Fitting an antibody to a PqqD family chaperone

How do you grip a surface where greasy side chains sit among polar and charged ones? Covering the first kind is rewarding, but stripping water from the second has a cost. That is the problem posed by this site on a PqqD family peptide modification chaperone from an Actinomycetes bacterium.

The target sequence, possibly one domain of the protein: MMPFADEVVRSGFVPIPGASVVAAYLDDEAVLYDTSSRHSALLNRTSMVIWSGCDGRATVSEICARVARLFSLPSTAVEADVEAAIRRFGESGFLHGVDPAPEMVPPDS

The starting antibody Fv, with chains VH and VL: VH: QVQLVQSGAEVKKPGSSVKVSCKASGYTLTGLLLHWVRQAPGQGLEWMGVIIPGVNHQDYNQRFKGRVTITADESTSTAYMELSSLRSEDTAVYYCARTDFKSEAMAYWGQGTLVTVSS VL: DIVMTQTPLSLSVTPGQPASISCRSSRSLEFLFGNTELHWYLQKPGQSPQLLIYKASNRFIGVPDRFSGSGSGTDFTLKISRVEAEDVGVYYCSQSLKFPVTFGQGTKLEIK

Predicted complex (target, then binder):
């Protein structure tokens, strides 16, 4: 498996949703469910907007720009949060086949 | 306020099926998780499965070996759980429970439906 | 499947005294955005379960402040600072990290 926790979440990275991930949207919230791993997550509005950009076509930079526009913020103000959310989606197995690198998960963190 | 109202108690013979309904009032079923949980007399809670009504997708506890079918009818705000090939050890109170977004936990429970399986 | 283990399975408490219930999961319950996917339920005699504590430490609406939850990773604790007669019932921990949703065996709390 390809490690996810390295420099994966860079401005040019294109997050790809896992093939078995189902998303349901209600107003400004969402449910993610991975039918293969059976993990589920409920997403607030910000996380939902970030996830909707993880479509296999938009770069992290483009997702940041979309989030910034929707919340009327500069891209620099949302960049860390967008990158963190995408990393957590990947570490949770919701993004295409990429797991965290085993050496990137220290015992103490 | 959210209420889940379940169908009434049932007495069934081994080998038959039961279908328990769960009607939501004060909200729609769309977009959130609805679970089914059972409790045999004097025993703990056992998860049976879940439906995500907005996308009509289900996940089941493998311990039931495909005997459980969960469905939903959005037009009536009603979910159903059907358990087939009933055995005496399926005697239990069956609950539906809905996840609350903020807590991400089963915050709303139906009143329970007693299903008794006896010959 | 994630195994949830509660101790003790039965607890008899003098009114006004504290009570503590432990829950251990077979794997870490930490998930997206630093959430801990551990919840506590109370089932009073003859009633449906009710949510007490969500995400390890948050009291659900209407839950008295004598109830508190703590813990992270795999080890969690529910505490009642001063047990009252209305606290009688069976307490369950549960995880929402992945399906199947699993519960602890339950801890029956009684007044002595």

Numbering is sequential along each chain. All structures and binding effects here are computed estimates that would need confirming at the bench. Each step makes one substitution in the incumbent, the best design so far. The first incumbent has no reliably modelled position on the target.

1. Problem: Should VL P100D, in CDR-L3, be avoided? Solution: Yes, predicted binding drops. Neither version docks convincingly, so contacts cannot explain why. Trading a rigid proline for a charged aspartate may unsettle the loop. The starting design stays.

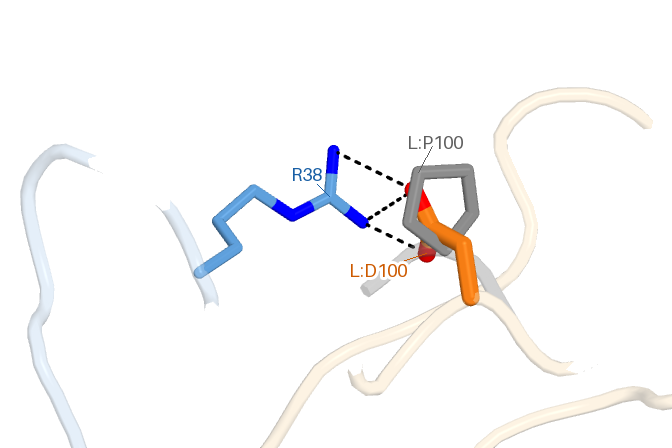
VL P100D near target R38, with the old side chain gray, the new one orange and the target blue. Only one of the repeated predictions is pictured each time, with dashes for its possible hydrogen bonds; the description keeps to bonds found in a majority of the models.

2. Problem: Could you tell me whether VH D59F, in CDR-H2, loses or gains affinity relative to the incumbent? Solution: It loses predicted affinity. An aromatic ring replaces a small acid, but with both placements uncertain, no particular contact can be blamed. D59 remains.

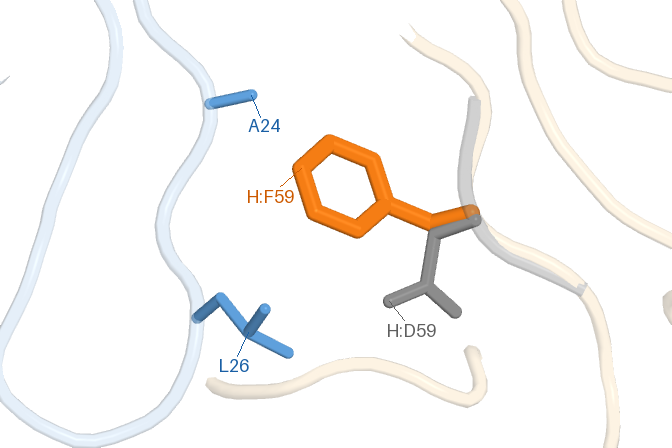
VH D59F with target A24 and L26, the old binder laid onto the new pose.

3. Problem: Does VH M106I, in CDR-H3, hold the target more tightly? Solution: Seemingly yes, by prediction. The antibody now settles into a credible pose, although I106 has no consistent contact with the target. Branched isoleucine is less flexible than methionine and may support the loop from within. This variant becomes the incumbent.

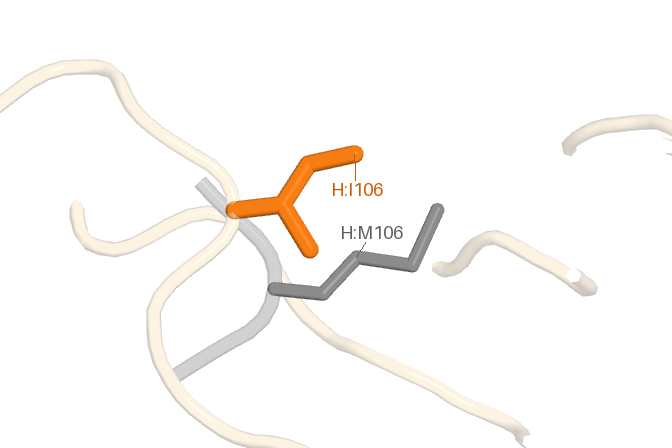
VH M106I, with no target residue close enough to draw.

4. Problem: What verdict would you give VH L29F, in CDR-H1? Solution: Strongly unfavourable; computed binding falls sharply. L29 has no lasting hold on the target, yet phenylalanine here leaves the whole pose in doubt. Perhaps the larger ring disturbs the loop's internal packing. L29 stays.

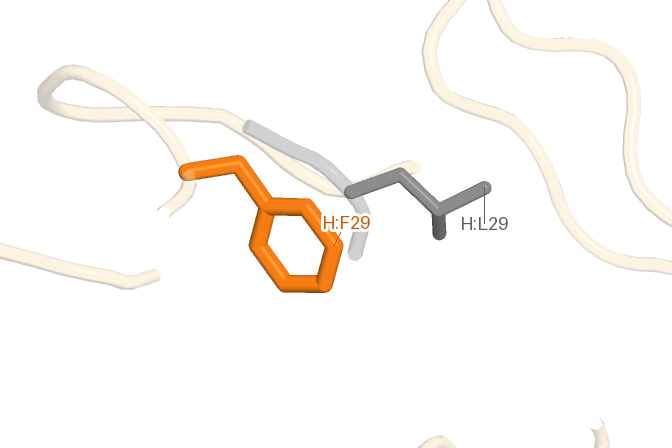
VH L29F laid onto the earlier design's pose, with no target residue near enough to show.

5. Problem: How would VL F99T, in CDR-L3, change the interaction? Solution: It is predicted to weaken it greatly. F99 lies against target Y33, R38 and S40, and its backbone hydrogen-bonds to that of R38. With threonine, no dependable pose emerges. The broad ring probably supplies packing that a small polar side chain cannot, and it is retained.

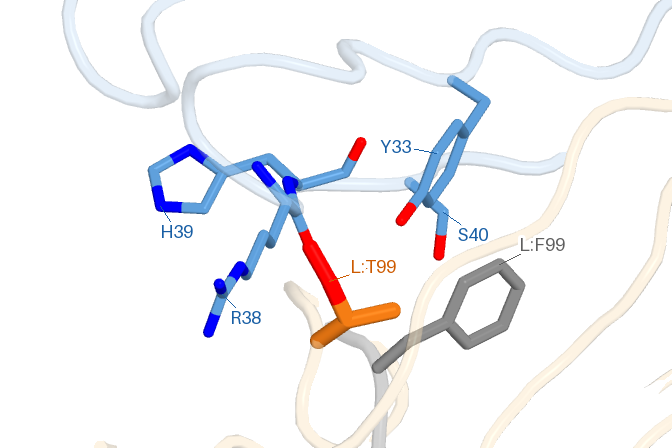
VL F99T beside target Y33, R38, H39 and S40.

6. Problem: Should VL E30D, in CDR-L1, be avoided? Solution: Not necessarily; it is modelled as about neutral. Neither acid engages the target consistently, so shortening the side chain while keeping its charge seems to matter little. VL L97 picks up packing on target H39, without a clear benefit. The incumbent is unchanged.

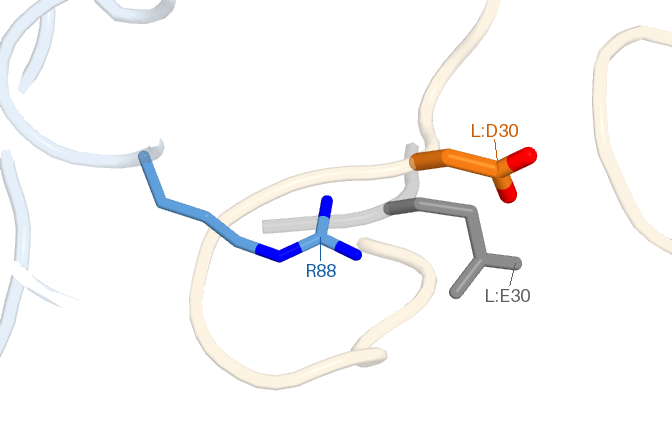
VL E30D near target R88.

7. Problem: Would you say whether VH F101S, in CDR-H3, gains or loses affinity? Solution: It is expected to lose affinity. F101 covers target E29, L42, L43 and N44, whereas the serine variant cannot be placed reliably. Serine likely offers too little nonpolar surface for this leucine-containing patch. F101 is kept.

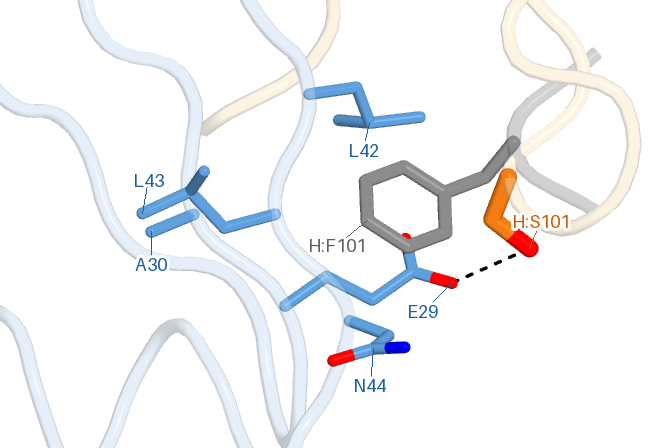
VH F101S with target E29, A30, L42, L43 and N44.

8. Problem: Does VH G54V, in CDR-H2, take a firmer hold on the target? Solution: It appears to, as predicted binding rises. Glycine makes no regular contact, while valine rests against target L26, a natural pairing of two greasy side chains. VL L97 also gains packing on target H39, though the same contact brings no clear gain in step 6. The new incumbent carries V54 alongside VH I106.

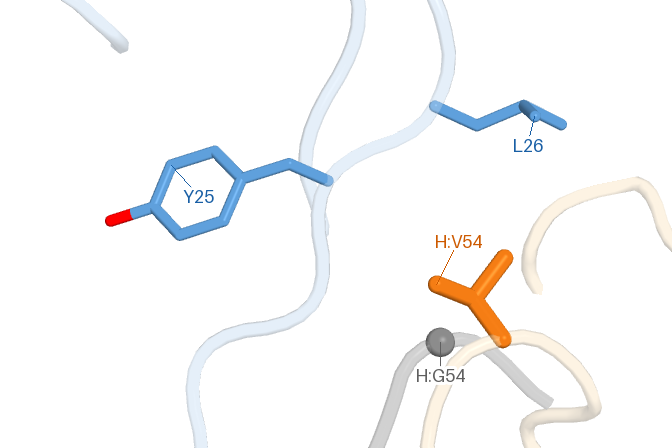
VH G54V with target Y25 and L26, the old binder laid onto the new pose.

9. Problem: What is your verdict on VL L97V, in CDR-L3? Solution: Strongly favourable; computed binding goes up markedly. Leucine packs on target H39 and hydrogen-bonds to it through the backbone. Valine instead makes a backbone-to-backbone hydrogen bond with target S40. Meanwhile, VL R27 gains a hydrogen bond to H39, and VL F33 packs on target R88. The shorter side chain plausibly lets the loop seat better against the target's strand. V97 joins the incumbent.

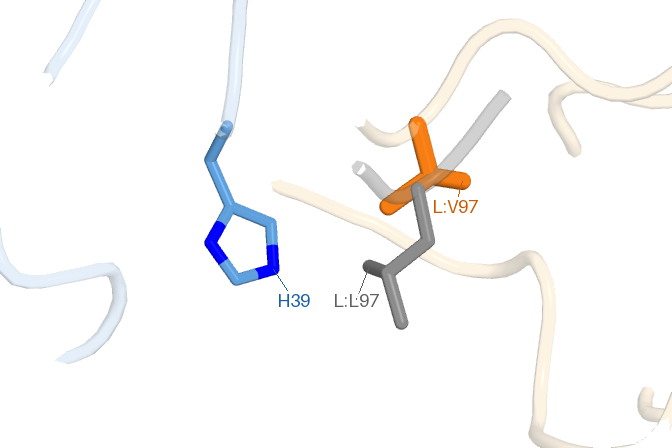
VL L97V next to target H39.

10. Problem: How would VH I52Y, in CDR-H2, affect the interaction? Solution: The prediction is a severe weakening. Isoleucine sits against target Y33, and with tyrosine in its place the docking becomes uncertain. The longer, hydroxyl-tipped ring may simply not fit. I52 stays.

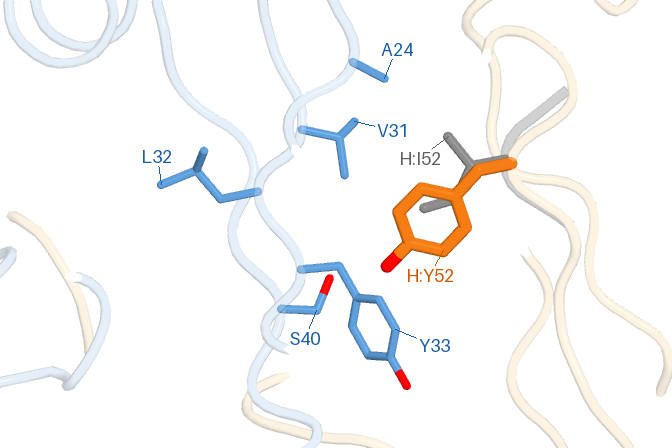
VH I52Y among target A24, V31, L32, Y33 and S40.

11. Problem: Is VL F31L, in CDR-L1, one to avoid? Solution: Yes, modelled binding drops steeply. Phenylalanine spans target H39, A41, S92 and F94, bridging strand and helix, while leucine only grazes S40 and S92. VL L32 gains packing on S92, but VL R27 loses its hydrogen bond to H39. Being greasy is apparently not enough without the ring's reach, and F31 remains.

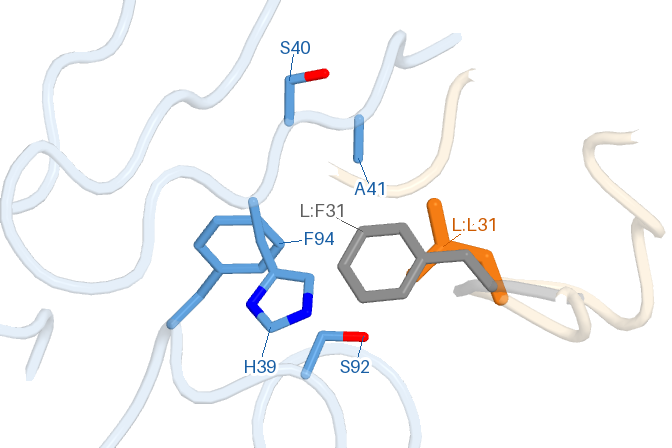
VL F31L with target H39, S40, A41, S92 and F94.

12. Problem: Can you tell me whether VH T99D, in CDR-H3, loses or gains affinity? Solution: It loses a great deal of predicted affinity. Threonine just brushes target L42, and aspartate presses against it. VH L33 gains packing on L42 and VH H57 on target T35, but VH F101 lets go of target L43 and N44, and the bond from VL R27 to target H39 disappears. Burying a charge against leucine is probably costly. T99 is kept.

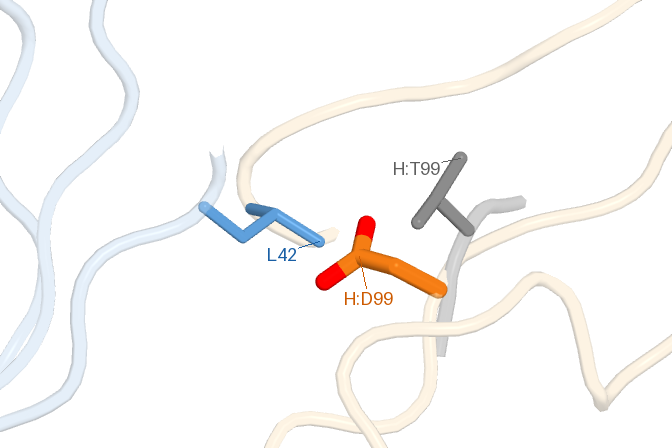
VH T99D beside target L42.

13. Problem: Does VH E104L, in CDR-H3, cling to the target more tightly? Solution: Seemingly not; its predicted grip stays similar. Glutamate packs on target L42, and leucine extends that to S40 and A41, while VH H57 reaches target T35. However, VH L33 loses target V31, and VH F101 loses L42 and L43. The gains and losses may cancel. The incumbent keeps E104.

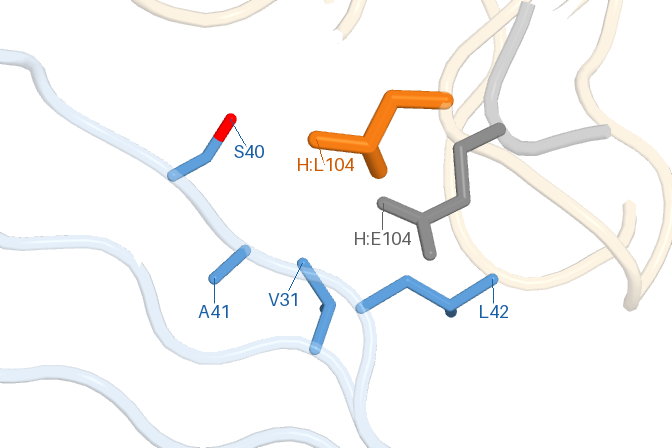
VH E104L with target V31, S40, A41 and L42.

14. Problem: What verdict would you give VL V97F, in CDR-L3? Solution: Very unfavourable; computed binding goes far down. Valine's backbone bond with target S40 gives way to packing and a backbone hydrogen bond on H39, the arrangement leucine had. VL R27 loses its bond to H39, and VL F33 loses target S47. Both larger residues thus seem to hold the loop in a poorer position. V97 stays.

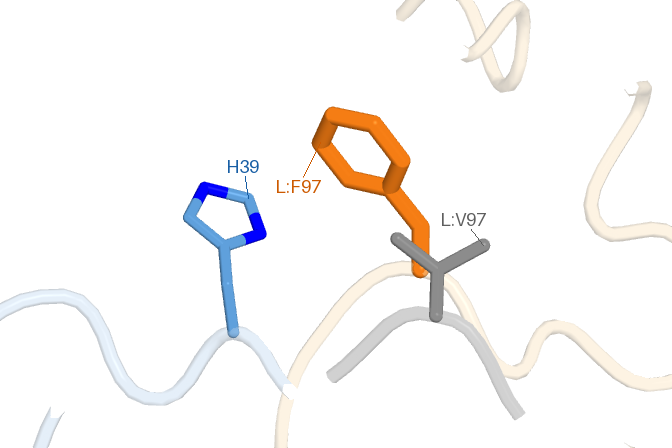
VL V97F next to target H39.

15. Problem: How would VH I52L, in CDR-H2, change the interaction? Solution: It likely wouldn't, with predicted binding about level. Leucine keeps the contact with target Y33 and adds V31. Set beside step 10, this suggests room for a medium aliphatic side chain of either shape, but not for tyrosine. The incumbent retains I52.

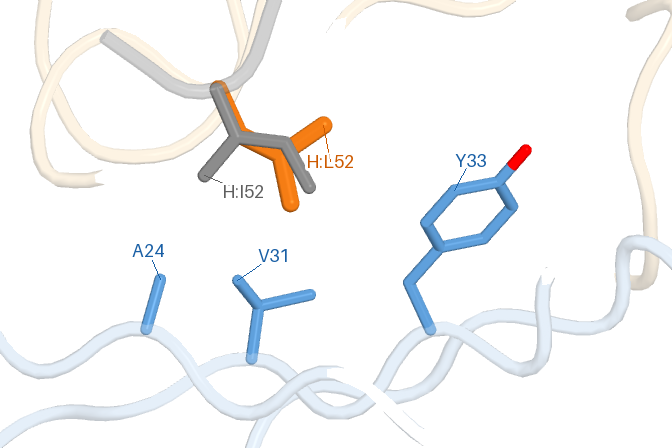
VH I52L with target A24, V31 and Y33.

16. Problem: Should VL P100W, in CDR-L3, be avoided? Solution: Yes, expected binding falls heavily. Proline only skims target R38, yet the tryptophan variant has no trustworthy pose. Since aspartate also fares worse here, proline's role may be to shape the loop beside VL F99. It remains.

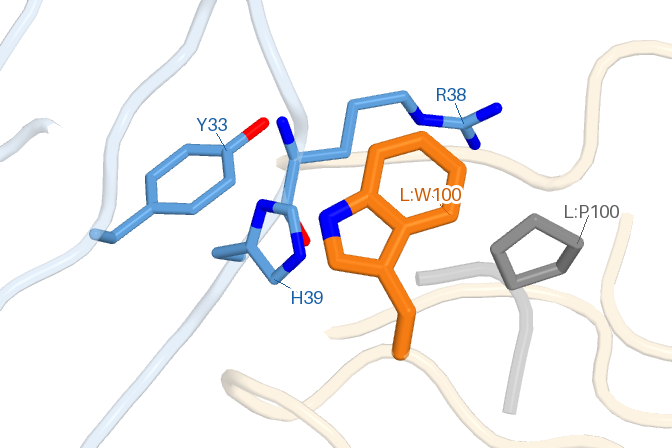
VL P100W laid onto the earlier design's pose, with target Y33, R38 and H39.

The best design overall carries VH M106I, VH G54V and VL L97V. It has a confidently modelled interface and is predicted to bind far better than the start.

Its sequence: VH: QVQLVQSGAEVKKPGSSVKVSCKASGYTLTGLLLHWVRQAPGQGLEWMGVIIPVVNHQDYNQRFKGRVTITADESTSTAYMELSSLRSEDTAVYYCARTDFKSEAIAYWGQGTLVTVSS VL: DIVMTQTPLSLSVTPGQPASISCRSSRSLEFLFGNTELHWYLQKPGQSPQLLIYKASNRFIGVPDRFSGSGSGTDFTLKISRVEAEDVGVYYCSQSVKFPVTFGQGTKLEIK

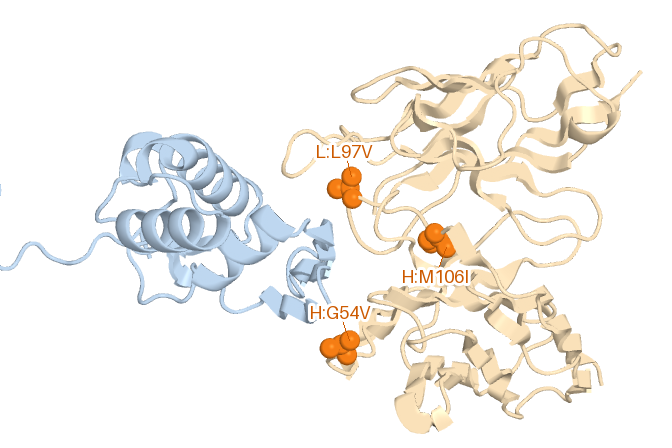
The final complex, with the target pale blue, the binder pale orange and side chains that differ from the start as orange spheres.

So what does this target want? The predictions favour aromatic rings at VL F31, VL F99 and VH F101, over the strands and their neighbouring residues. They also favour compact nonpolar side chains: valine at VH 54 against target L26, isoleucine or leucine at VH 52 against target Y33, and valine at VL 97, whose backbone pairs with target S40. In the final model, VH L32 covers the target's strands around L26 and V31, while VL L32 and F33 meet the helix at R88 and F89, though none of these three was varied.

Polar contacts complete the modelled fit. VH D59 forms a salt bridge with target R38 and a hydrogen bond with Y33, and VL R27 hydrogen-bonds to target H39. VH L29, VH I106 and VL P100 appear worth keeping for loop support. The predictions argue against shrinking the three aromatic anchors, putting bulky rings at VH 29, 52 or 59 or at VL 97 or 100, and placing an acid at VH 99 against target L42.